User: How can a small helical binder fit a patch of strands and loops where a nonpolar surface lies among charges of both signs? The target is a DUF3868 domain-containing protein from Bacteroidales.

Target: MRHLLLIMAIALLAVTSAHARKQSTTRNVRHATTALLQVGPSRDTIAVTDTAVRLSGYDKPLRATRESLFVTSSLDDTIRALRVKLDYYDMSGRRLHSRDVDITADIPPADTRCVDFKSWDTQKSFYYHLGPKPRRGTATPYKVEAHVVYVITDSR

Starting binder: QEESFLEDVTRFAELMLRNGLTPNREQTARFYLRYLERRADDNPRYRRLYEQLREVYRRLRRRRR

Model: It has to cover the nonpolar surface while giving nearby polar groups partners. Initially, binder F5, F31 and Y32 surround target F70. Binder D8 pairs with target R54, R25 with target D111, and R38 and R39 with target D59. Every structure here, like every gain, loss or tie, is computed rather than measured.

User: What does F5L/Y32R/R38A do?

Model: Predicted affinity decreases sharply, and no reliable placement emerges. The swaps remove rings from target F70 and a salt bridge to target D59. Either loss could matter, but this design cannot separate them.

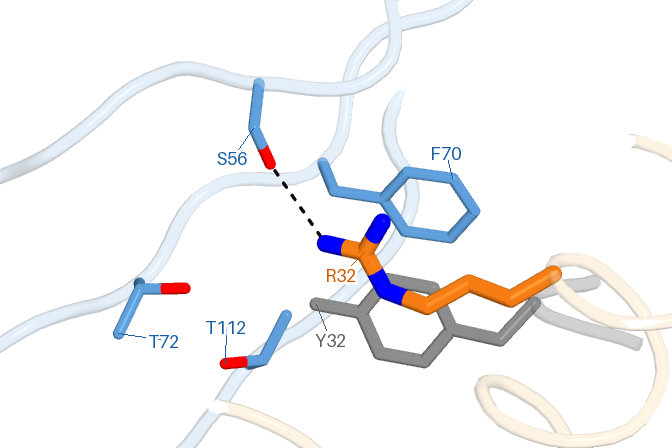
Y32R near target S56, F70, T72 and T112, with the old side chain gray, the new one orange and target residues blue. These views use one predicted model apiece and draw its polar contacts as dashes; the description keeps to bonds found in a majority of the models.

User: And D8N alone?

Model: It is computed to be strongly unfavorable. Binder D8, on helix 1, forms a salt bridge with target R54 and a hydrogen bond to target S56. Asparagine is similar in size but neutral, and the binder's position becomes uncertain, suggesting that the charge matters.

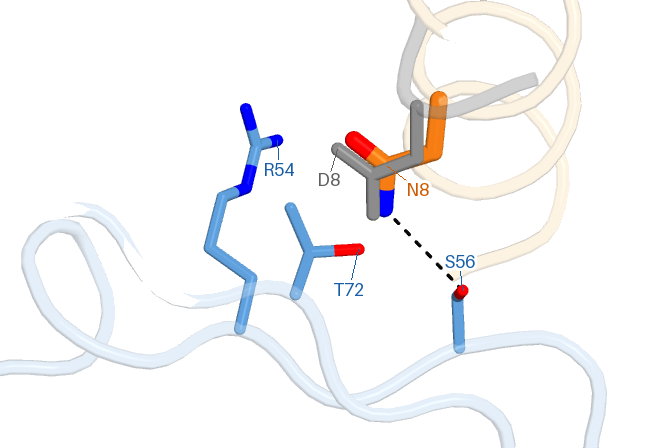
D8N beside target R54, S56 and T72.

User: What about D8L/R11F/R25K?

Model: This design comes out far behind in the prediction, without a dependable pose. Replacing binder R11 removes a positive charge near target R54, and lysine could in principle still pair with target D111. Losing binder D8 is a plausible cause, though not isolated here.

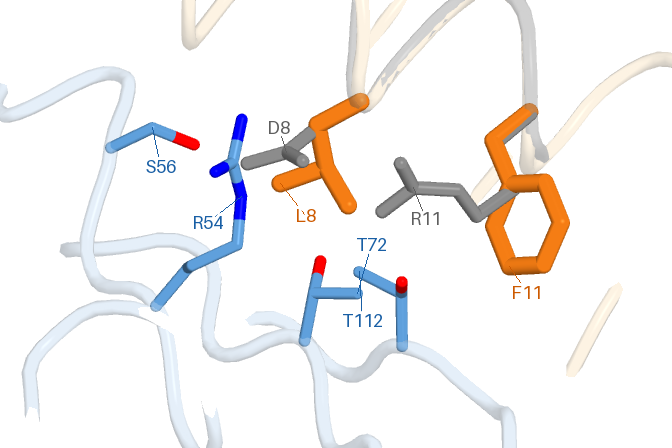
D8L and R11F laid onto the earlier design's pose, with target R54, S56, T72 and T112.

User: How does R39L fare?

Model: It is expected to reduce affinity. Binder R39, on helix 2, pairs with target D59 and hydrogen-bonds to the backbone of target L130. Leucine can do neither and only grazes L130. Binder D8 also loses its hydrogen bond to target S56.

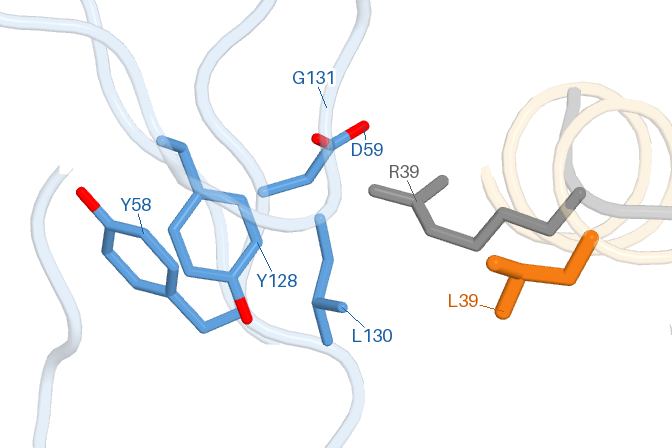
R39L among target Y58, D59, Y128, L130 and G131.

User: What happens with F31A?

Model: Predicted affinity increases, making this the current lead. Alanine on helix 2 still rests against target F70 and C114, as phenylalanine does. The ring may be more bulk than this spot comfortably holds.

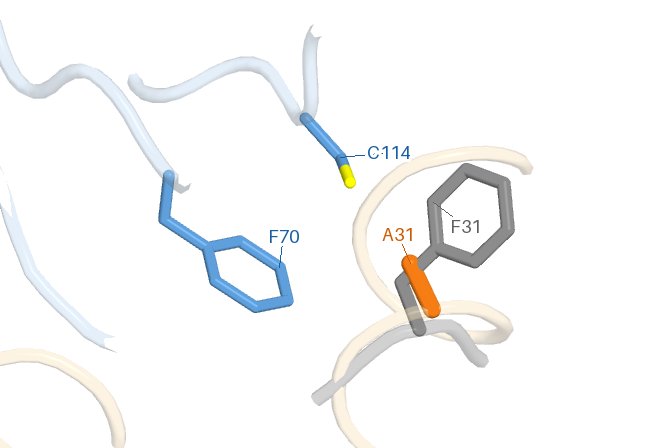
F31A facing target F70 and C114.

User: And D8A on that lead?

Model: It is predicted to diminish binding. The salt bridge to target R54 disappears, and the hydrogen bond to target S56 gives way to a faint touch, as a methyl group supports neither interaction. Binder R25 also loses packing against target D111.

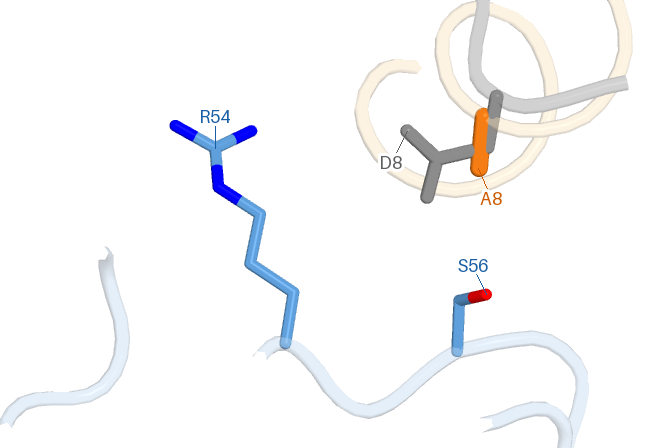
D8A next to target R54 and S56.

User: What does Y32F do?

Model: It is computed to be favorable and joins F31A in the current lead. Either ring sits against target F70 and T112, so the hydroxyl seems dispensable at this largely nonpolar contact. On helix 1, binder E7 gains a salt bridge with target R54, and binder R11 a hydrogen bond to target S74, which may contribute.

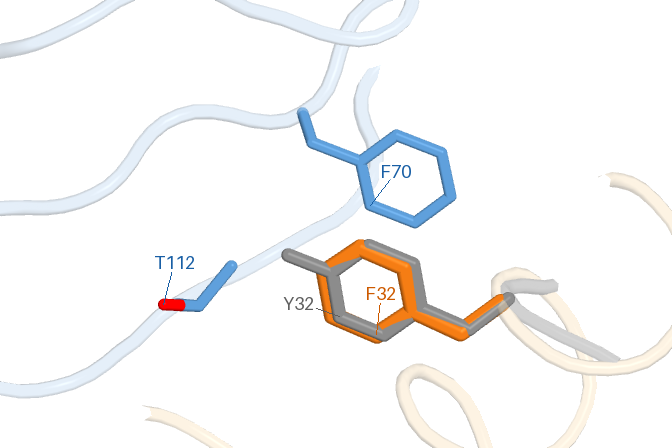
Y32F against target F70 and T112.

User: How about L15N/N24D/F32R?

Model: Predicted affinity decreases greatly. Binder N15 adds hydrogen bonds to target D111 and the backbone of target A110, but binder D24 approaches the like charge of target D106. Binder R32 keeps target F70 while losing target T112, and the polar links from helix 1 to target R54, S56 and S74 thin out. No single swap can be blamed.

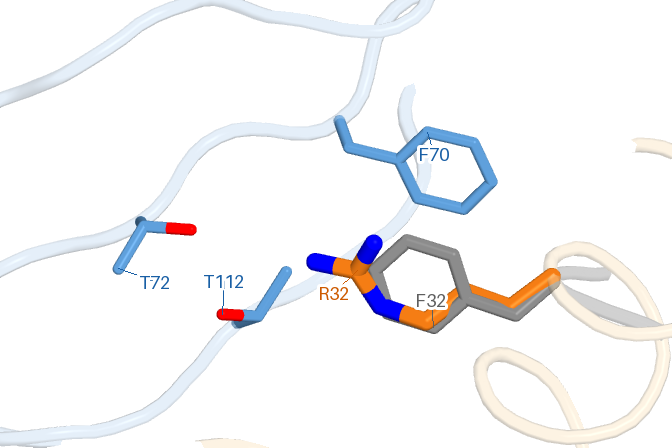
F32R with target F70, T72 and T112.

User: And F12L/R25D/F32L?

Model: The design comes out behind in the prediction, and its pose shifts. Binder L12 settles against target T112, while binder L32 loses that contact. Binder D25 lies against target R113, its reversed charge unable to pair with target D111. New contacts at the binder's N-terminus apparently fail to offset the losses, which include binder F5 leaving target G57 and F70.

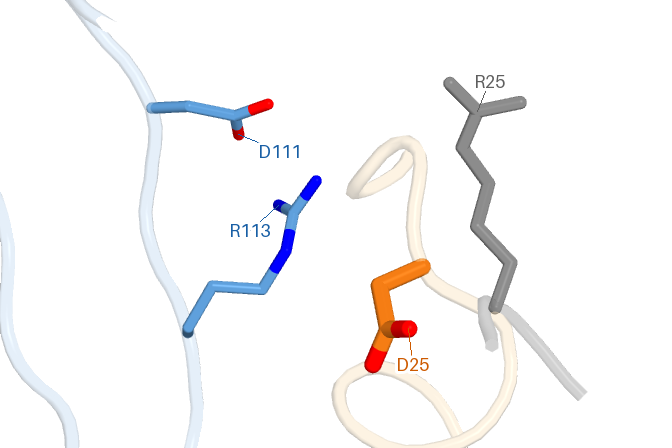
R25D near target D111 and R113.

User: What comes of E7G?

Model: It is expected to reduce affinity markedly. The salt bridge to target R54 is gone, glycine makes no lasting contact, and the binder sits differently. Glycine's flexibility may also destabilize helix 1.

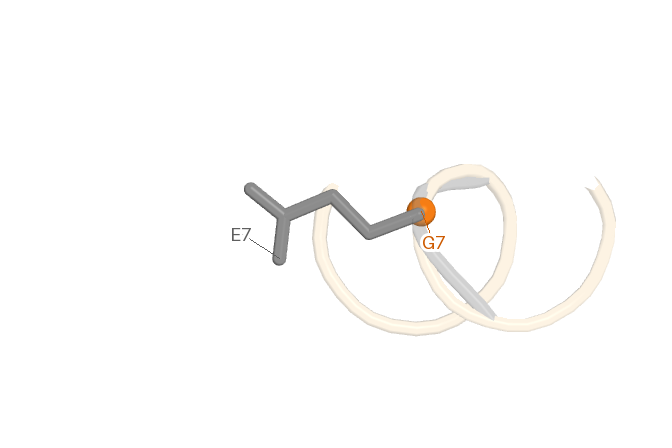
E7G with the old binder laid onto the new pose and no target residue close enough to draw.

User: What about N19R/N24G/Y35F?

Model: Together they are predicted to boost binding, and all three enter the current lead. Binder position 19 has no persistent target contact either way, G24 retains little contact with target R113, and F35 covers target G57, D59 and F70 just as tyrosine does. Binder S4 gains a backbone hydrogen bond to target R54, but the contacts do not reveal which swap helps.

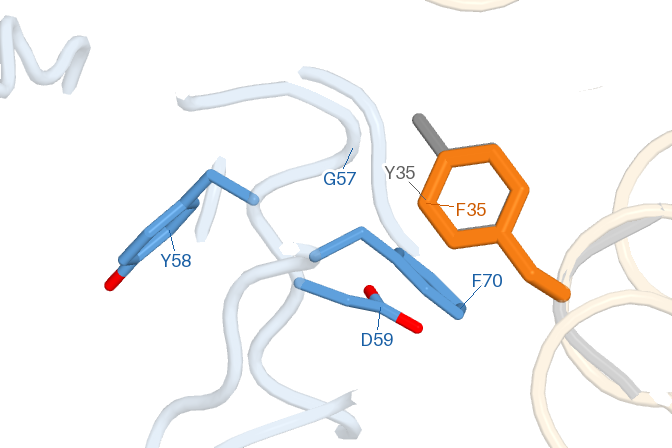
Y35F by target G57, Y58, D59 and F70, with the old binder laid onto the new pose.

User: How does F5L/F12M/R25H compare?

Model: It is computed to be highly unfavorable. Binder L5 only skims target S56, G57 and F70, and binder M12 loses target T112. Binder H25 offers target D111 a hydrogen bond instead of a salt bridge. Looser packing and weaker charge pairing may both contribute.

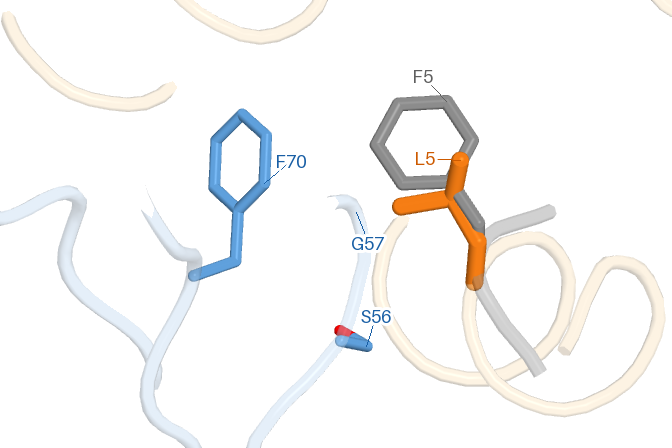
F5L over target S56, G57 and F70.

User: And R18L/A31I/R48W?

Model: Predicted affinity decreases steeply, with a shifted pose. Binder position 18 stays out of contact, while W48 on helix 3 newly reaches target L13. Binder I31 still meets target F70 and C114, but binder T28 loses F70. Crowding by the branched isoleucine is one possible cause.

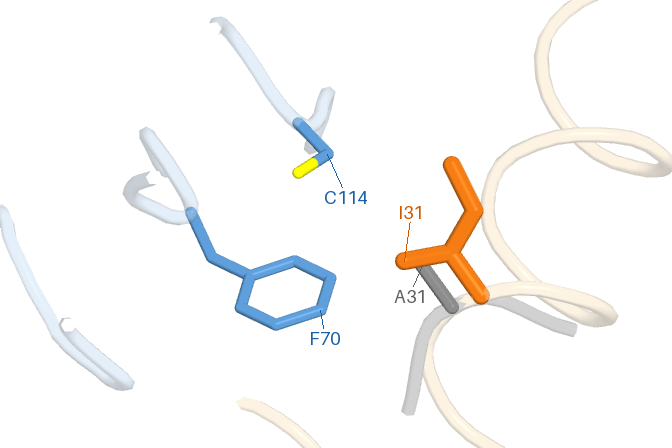
A31I beside target F70 and C114.

User: What does L15R/R25Y/A31V give?

Model: It comes out far behind in the prediction, with no trustworthy bound arrangement. The swaps replace both binder residues lying against target D111, including its salt-bridge partner, and add bulk facing target F70 and C114. Their separate effects are unknown.

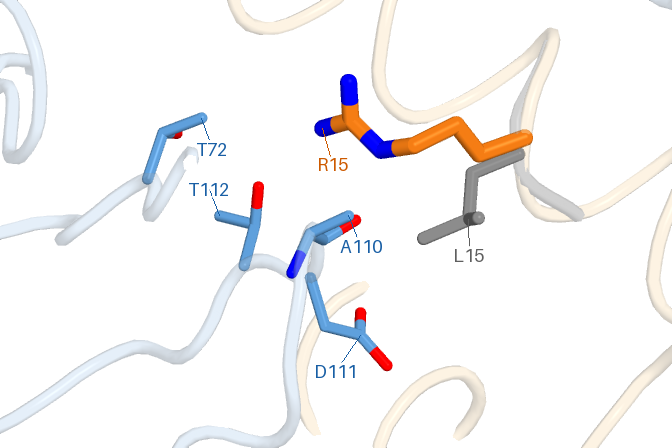
L15R laid onto the earlier design's pose, with target T72, A110, D111 and T112.

User: And L15V alone?

Model: Predicted affinity is essentially unchanged, so the current lead stays. Leucine leans on target D111, whereas the shorter valine just brushes it and target A110. Binder R19 gains a hydrogen bond to the backbone of target P109 while binder T28 loses target F70, perhaps an even trade.

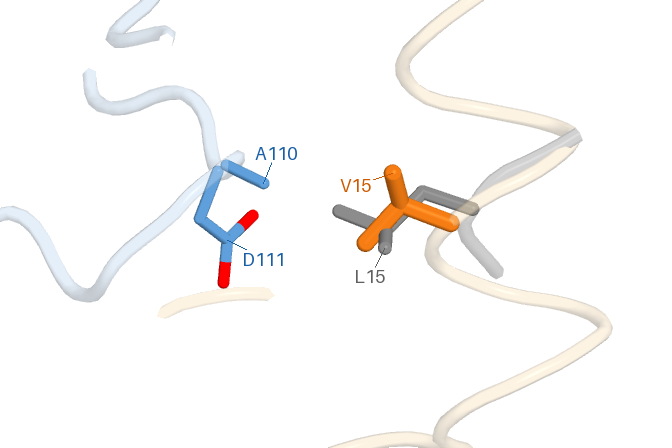
L15V near target A110 and D111.

User: What happens with D8K?

Model: It is predicted to diminish binding. Lysine lies along target R54, S56 and T72, but replaces the salt bridge and hydrogen bond with a like charge beside R54, and the pose shifts. This again suggests a preference for the acid. The contacts do not explain why asparagine, in an earlier lead, costs more.

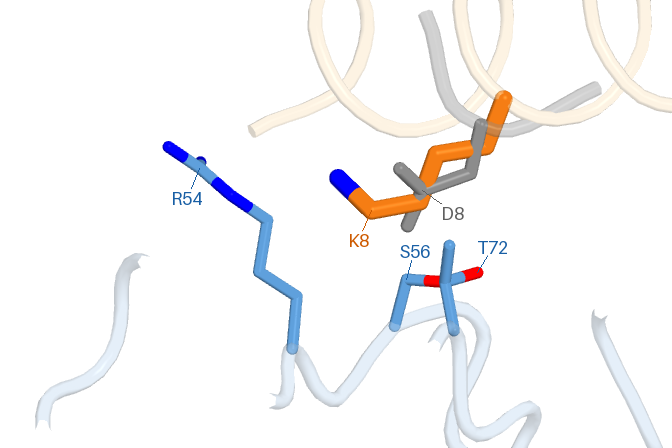
D8K among target R54, S56 and T72.

User: How about S4A?

Model: It comes out about level in the prediction and is not carried forward. A backbone hydrogen bond to target R54 gives way to packing against that residue, and binder T28 loses target F70. The serine hydroxyl appears unnecessary.

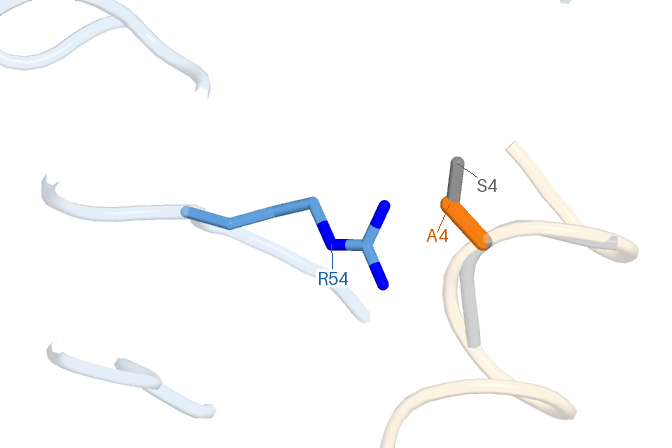
S4A beside target R54, with the old binder laid onto the new pose.

User: Which design is best overall?

Model: The current lead, carrying N19R/N24G/F31A/Y32F/Y35F, comes out far ahead of the start in the prediction, with a confidently modelled interface.

Final binder: QEESFLEDVTRFAELMLRRGLTPGREQTARAFLRFLERRADDNPRYRRLYEQLREVYRRLRRRRR

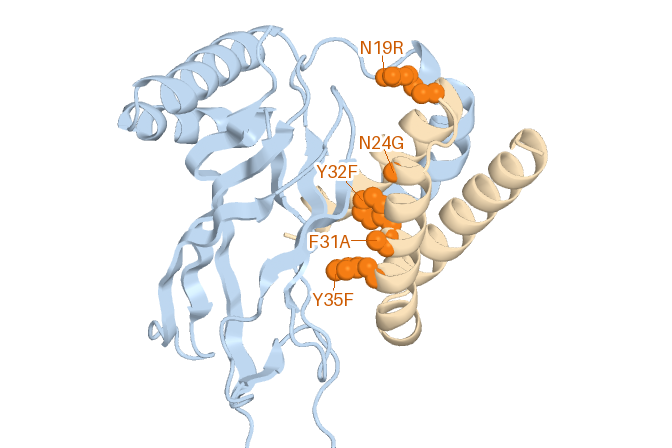
The final complex, with the target pale blue, the binder pale orange and side chains that differ from the start as orange spheres.

User: So what does this target want from a binder?

Model: The predictions favor a nonpolar center around target F70, with phenylalanine at binder positions 5, 32 and 35 and a small alanine at 31. Single swaps support the choices at 31 and 32, while the evidence at 5 and 35 comes from combinations. Binder T28 adds a hydrogen bond to the backbone of target T112, though it is never varied.

Around that center, they favor complementary charges: acids at binder 7 and 8 for target R54, and arginines at binder 25 for target D111 and at 38 and 39 for target D59. Support is most direct at 7, 8 and 39. Binder positions 4 and 15 tolerate alanine and valine, respectively.

The predictions argue against neutralizing or reversing binder D8, placing glycine at 7, or trading R39 for leucine. They also disfavor a bulky ring at 31 and, less certainly, branched side chains there or the loss of the rings at 5 and 32.